The site on the bacterial ribonuclease VapC poses a problem of mixed chemistry. It is a largely helical surface where oily leucine, isoleucine and phenylalanine side chains lie among arginines and acidic residues. A binder has to cover the oily parts without leaving nearby charges cut off from both water and a partner. Every structure and binding outcome here comes from computation, and none has been measured.

Target sequence: MIVIDSSAVVAILEREDDSALYARVIQDADDLTMSAVNAHECAVVLRRRRGPEGERILWLFLTDNGVQILPFDEEQARRASEAFGKYGKGIDAKARLNLADCAAYALAKSLSAPLLFKGDDFIHTDIEVAAR

Starting nanobody: QVQLQESGGGLVQPGGSLRLSCAASGSGTIFYEMGWYRQAPGKQRELVAAITIFGSANYADSVKGRFTISRDNAKNTVYLQMNSLKPEDTAVYYCTAEGLLTGTEYWGQGTQVTVSS

Numbering runs sequentially along each chain and follows no antibody scheme. All mutations are in the nanobody, whose binding loops are CDR1, CDR2 and CDR3. Each round is compared with the parent sequence, the best design up to that point.

## Round 1: Y32R + L101P

Binder Y32, in CDR1, rests against target R15. Binder L101, in CDR3, touches target A23, I26, Q27 and F61, and its backbone hydrogen-bonds to Q27. What do arginine and proline do in their places?

Prediction: The variant is less likely to bind, by the model, which finds no reliable placement for it. Arginine may repel R15, and proline has no backbone NH to donate to a hydrogen bond. Either could be responsible.

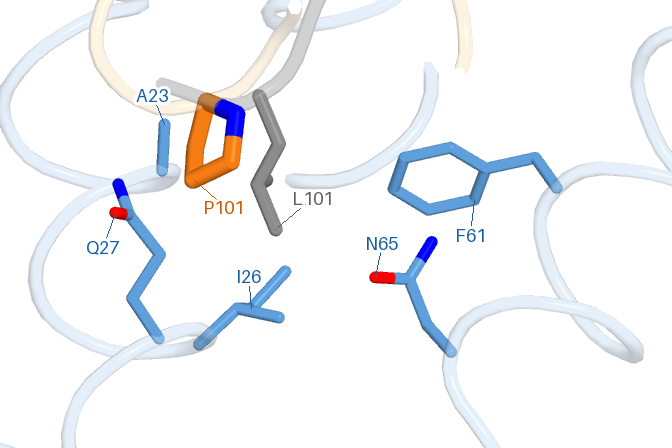
L101P near target A23, I26, Q27 and F61, with the variant overlaid on the earlier design's pose, the old side chain gray, the new one orange and target residues blue. Dashes in these pictures mark polar contacts in a single prediction; the discussion ignores those that don't recur across predictions.

## Round 2: Y32N + F54L

Binder F54, in CDR2, sits among target L13, L46, R50, G54 and I57, while Y32 meets target R15. How does the design fare with smaller side chains replacing both rings?

Prediction: Predicted binding is reduced, and the complex is too uncertain for its contacts to be read. Leucine stays oily but offers less surface than phenylalanine, and asparagine probably covers less of R15.

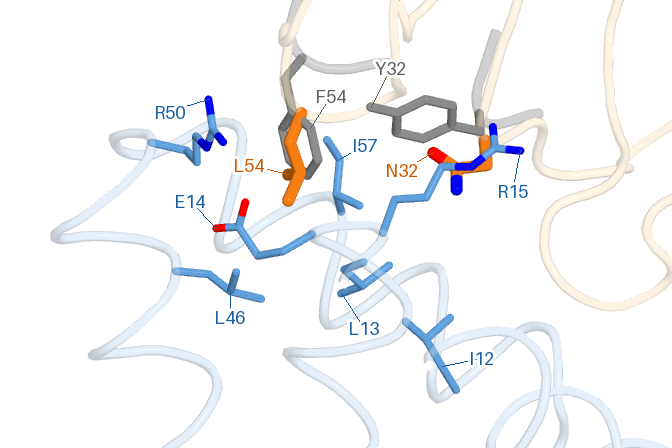
F54L and Y32N with target L13, R15, L46, R50 and I57.

## Round 3: G28R + F54Q

Binder G28, in CDR1, only grazes target D64, and F54 occupies the patch around target L13, L46 and I57. What follows from a charge at the first position and an amide at the second?

Prediction: The pair is predicted to be harmful, leaving no dependable docking arrangement. Arginine could in principle pair with D64, but polar glutamine is probably a poor match for the oily surroundings of position 54.

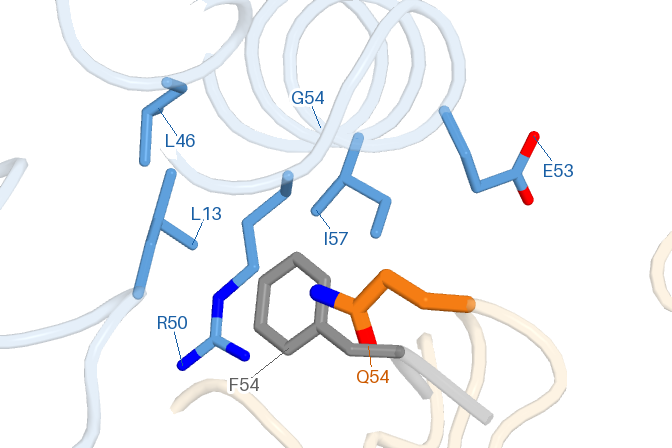
F54Q among target L13, L46, R50, E53, G54 and I57.

## Round 4: Y32W + L101F

Binder Y32 lies against target R15, and L101 nestles by target A23, I26, Q27 and F61. What happens when both side chains grow?

Prediction: This variant is predicted to bind more weakly, and the model cannot place it with confidence. One of the larger rings may crowd its neighbours, but the paired change does not reveal which.

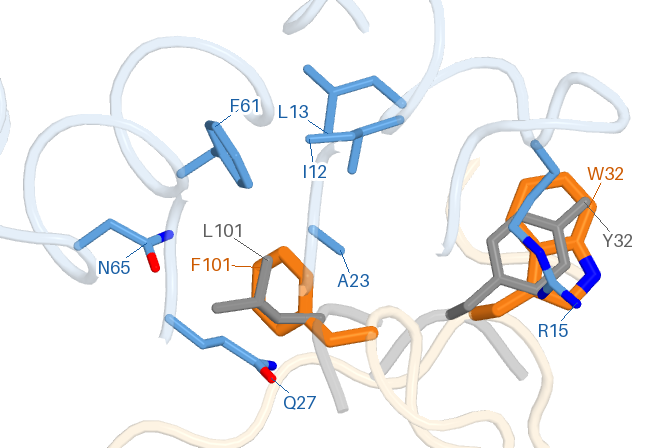
L101F and Y32W with target R15, A23, Q27, F61 and N65.

## Round 5: Y32V + F54W

The parent sequence still has Y32 on target R15 and F54 between target L13, L46, R50, G54 and I57. What if one shrinks while the other grows?

Prediction: Predicted binding is essentially unchanged, so the parent sequence stays. V32 still touches R15. W54 keeps most of the phenylalanine's neighbours, though not L46, and hydrogen-bonds to the backbone of L13, as its ring NH allows. A gain at one position may offset a loss at the other, or both mutations may be neutral.

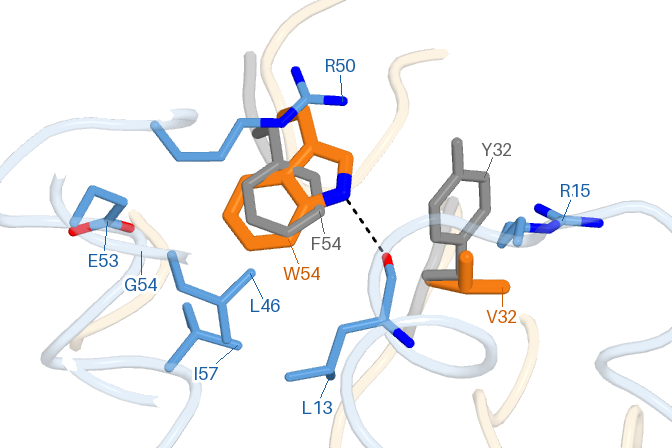
F54W and Y32V with target L13, R15, L46, R50, G54 and I57.

## Round 6: G28H + F54K

Binder G28 makes glancing contact with target D64, while F54 lies among oily residues and target R50. How are histidine and lysine received?

Prediction: By the model, binding becomes less likely, and no trustworthy complex emerges. Lysine would bring a positive charge into a greasy patch beside R50, a plausible cause, although histidine may contribute.

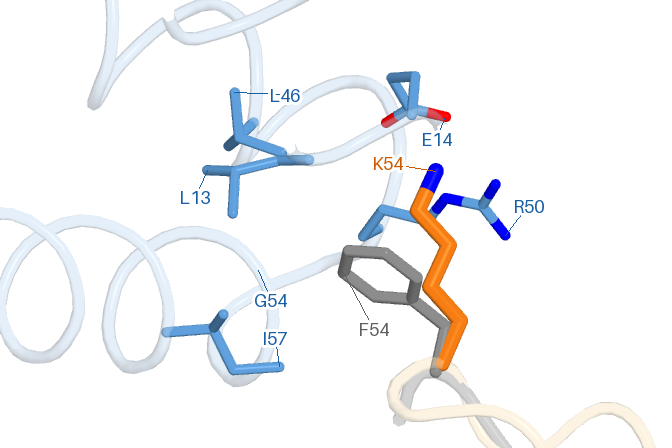
F54K near target L13, L46, R50 and I57, with the variant overlaid on the earlier design's pose.

## Round 7: Y32W + F54W

Binder Y32 contacts target R15, and F54 contacts target L13, L46, R50, G54 and I57. What does tryptophan do at both positions?

Prediction: The design is predicted to bind far more tightly and becomes the parent sequence. W32 spans target E14 and R15. W54 hydrogen-bonds to the L13 backbone and lies against L46, R50, E53, G54 and I57.

This variant differs from that of round 5 only at position 32, so tryptophan is favored over valine there when W54 is present. Its broad face probably covers E14 and R15 better. Since W32 also appeared in round 4, that setback may trace to F101 or to the absence of W54.

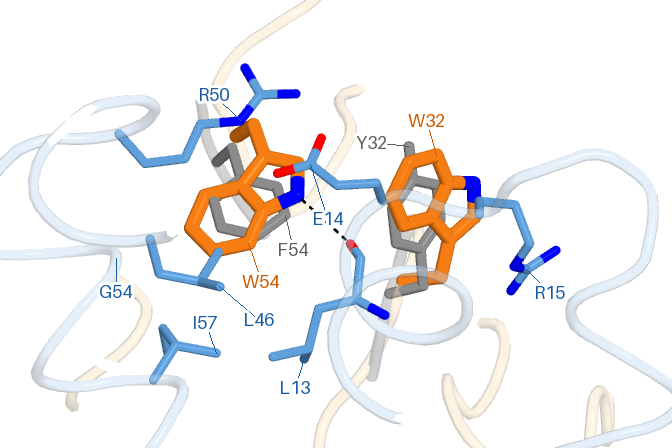
F54W and Y32W with target L13, E14, R15, L46, R50 and I57.

## Round 8: G28V + I53L

Binder G28 brushes target D64, and I53, in CDR2, leans on target I57. What comes of giving the glycine a side chain and swapping isoleucine for its isomer?

Prediction: Predicted binding is improved, and both mutations are carried forward. L53 keeps the I57 contact. V28 makes no lasting contact with the target, but neighbouring binder T29 gains a hydrogen bond to D64. Valine may restrict the loop in a way that positions T29, though neither mutation is tested alone.

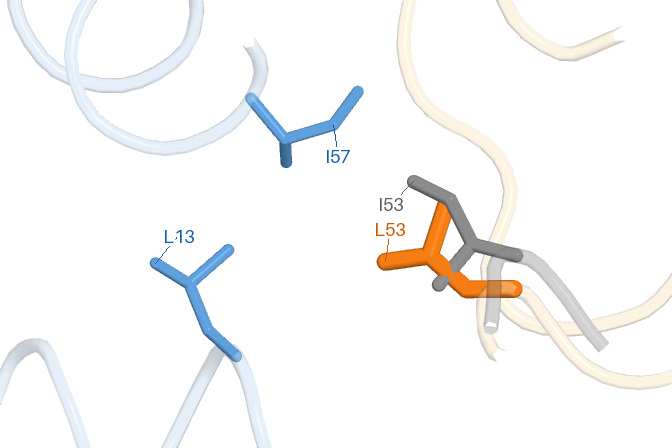
I53L beside target L13 and I57.

## Round 9: T52K + L101M

Binder T52, in CDR2, has no persistent contact with the target. L101 touches target A23, I26, Q27 and F61 and bonds to Q27 through its backbone. How do lysine and methionine compare?

Prediction: Together they are predicted to be helpful, and both join the parent sequence. K52 also stays clear of the target, and M101 keeps the leucine's contacts. Elsewhere, binder L100 gains a backbone hydrogen bond to target R15, while L53 loses touch with I57. Flexible methionine may let CDR3 settle more closely, but an indirect effect of lysine is also possible.

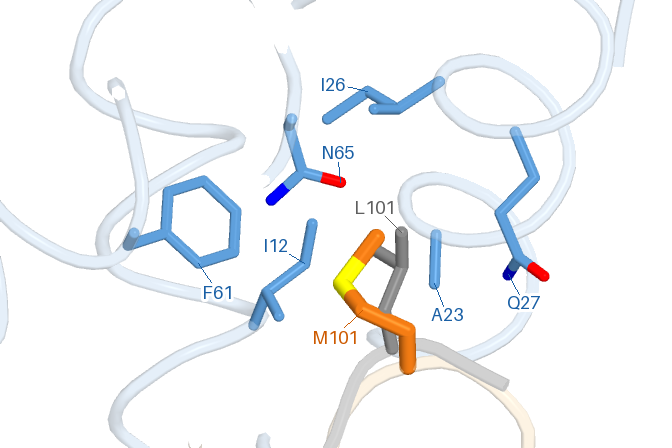
L101M with target I12, A23, I26, Q27 and F61.

## Round 10: W54L + L100I

Binder W54 bonds to the target L13 backbone and fills the patch by L46, R50 and I57. L100, in CDR3, touches target I12 and F61, with a backbone bond to R15. What is the effect of leucine at 54 and isoleucine at 100?

Prediction: The variant is far less likely to bind, by the model, and has no credible docked structure. Leucine has neither the breadth nor the NH of tryptophan, and isoleucine's branch near the backbone may disturb CDR3.

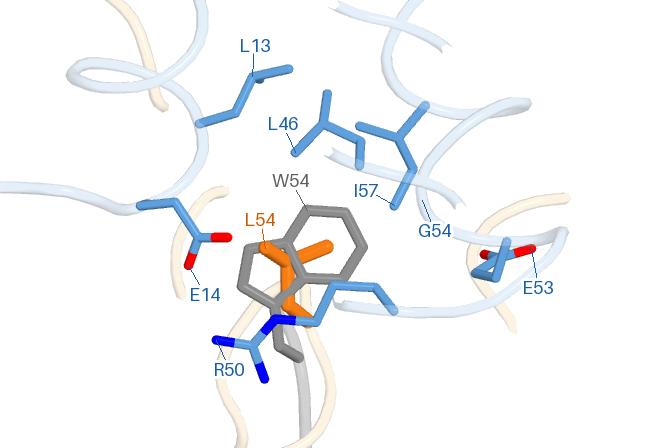
W54L among target L13, L46, R50, E53 and I57.

## Round 11: T29K + W54Y

Binder T29 hydrogen-bonds to target D64, and W54 combines its bond to target L13 with broad surface contact. What do lysine and tyrosine make of these roles?

Prediction: Weaker binding is predicted, so the parent sequence stays. K29 touches D64 without a hydrogen bond or salt bridge. Y54 keeps a bond to the L13 backbone but otherwise rests only against R50, while binder L53 regains I57. The L13 bond alone does not seem to secure the interface, although the loss at T29 may also matter.

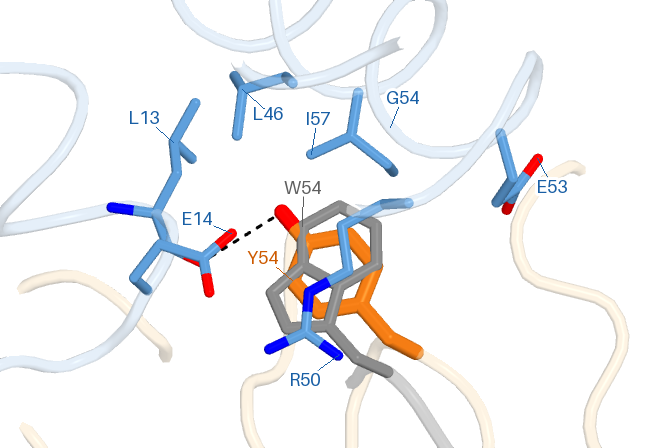
W54Y with target L13, L46, R50, E53 and I57.

## Round 12: W32D + M101F

Binder W32 covers target E14 and R15, and M101 lies by target A23, I26, Q27 and F61. What happens with an acid facing the arginine and a ring at 101?

Prediction: Predicted binding is greatly reduced. D32 forms a salt bridge with R15 but gives up E14, and binder E98 loses its own salt bridge to R15. F101 keeps the methionine's contacts and adds target N65. Binder L100 now leans on R15, while W54 loses L46 and E53. The new charge pair seems only to replace an existing one, and the bulkier F101 may shift the binder.

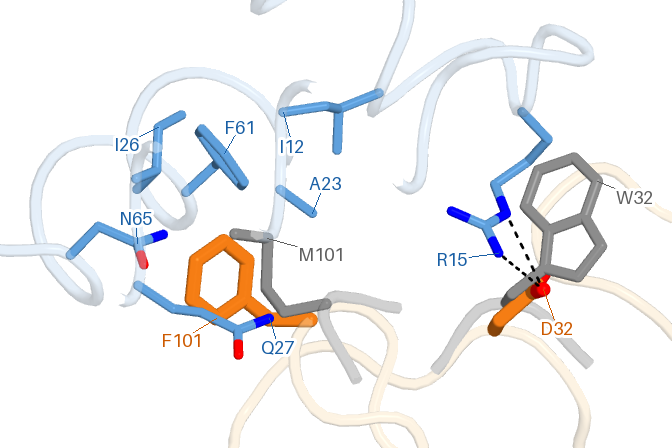
M101F and W32D with target R15, A23, I26, Q27, F61 and N65.

## Round 13: W32Y + M101I

Binder W32 reaches both target E14 and R15, while M101 touches target A23, I26, Q27 and F61 and holds a backbone bond to Q27. How do a smaller ring and a branched chain fare?

Prediction: These mutations are predicted to be harmful. Y32 meets R15 but not E14. I101 picks up target I12 while losing I26 and the Q27 hydrogen bond. Reduced coverage at 32 and a poorer fit at 101 are both plausible causes.

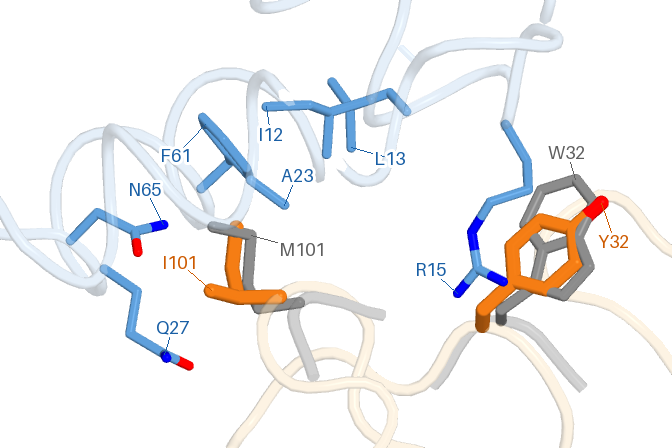
M101I and W32Y with target I12, R15, A23, Q27 and F61.

## Round 14: W54F + M101L

Binder W54 bonds to target L13 and touches L46, R50, E53, G54 and I57. M101 sits by target A23, I26, Q27 and F61. What if both revert to their starting residues?

Prediction: The variant is predicted to bind more weakly. F54 keeps R50, G54 and I57 but loses L46, E53 and the L13 bond. L101 matches the methionine's contacts, and binder L53 regains I57. The visible losses point to position 54, though leucine may share responsibility.

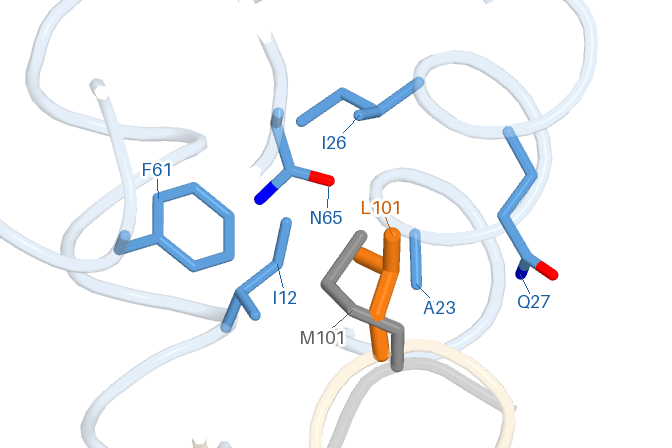
M101L with target I12, A23, I26, Q27 and F61.

## Round 15: I30V + G99A

Binder I30, in CDR1, rests on target L60 and F61, and G99, in CDR3, skims target R15. What does removing a carbon from one and adding a carbon to the other do?

Prediction: Predicted binding is reduced, and the parent sequence is retained. V30 reaches L60 but not F61, and A99 still only skims R15. Binder L100 loses its backbone bond to R15, and W54 loses L46. Valine is probably too short, and alanine may constrain a loop that benefits from glycine's freedom.

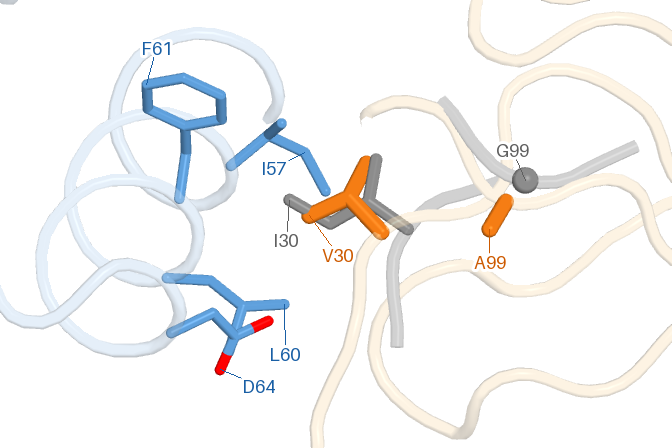
I30V and G99A with target I57, L60, F61 and D64.

## The resulting design

The best design is the one from round 9, carrying G28V + Y32W + T52K + I53L + F54W + L101M. It is predicted to bind far more tightly than the starting nanobody, with a confidently modelled interface.

Final sequence: QVQLQESGGGLVQPGGSLRLSCAASGSVTIFWEMGWYRQAPGKQRELVAAIKLWGSANYADSVKGRFTISRDNAKNTVYLQMNSLKPEDTAVYYCTAEGLMTGTEYWGQGTQVTVSS

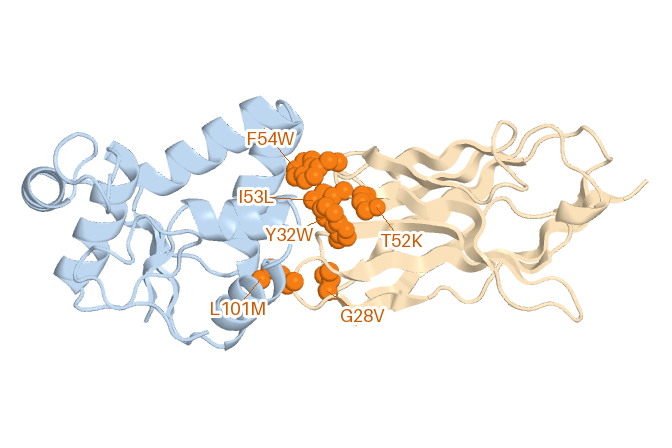
The whole final complex, with the target pale blue, the binder pale orange and side chains that differ from the start as orange spheres.

## What this target wants

The predictions favor tryptophan at binder positions 32 and 54. W32 covers target E14 and R15, while W54 fills the patch around target L46, R50 and I57 and bonds to the L13 backbone. Oily side chains carry the surface around target F61: binder I30 also reaches L60, L100 reaches I12, and M101 reaches A23 and I26.

The favored design adds polar anchors, linking binder T29 to target D64, framework N73 to E53, E98 and the L100 backbone to R15, and the M101 backbone to Q27. Binder positions 28 and 52 make no lasting contact, so any benefit there is probably indirect.

The predictions argue against replacing W54 with smaller, polar or charged residues, placing a charge at 32, putting proline, phenylalanine or isoleucine at 101, and trimming I30 or enlarging G99. Because these mutations come in pairs, each warning is firmer for the combination tested than for a single residue.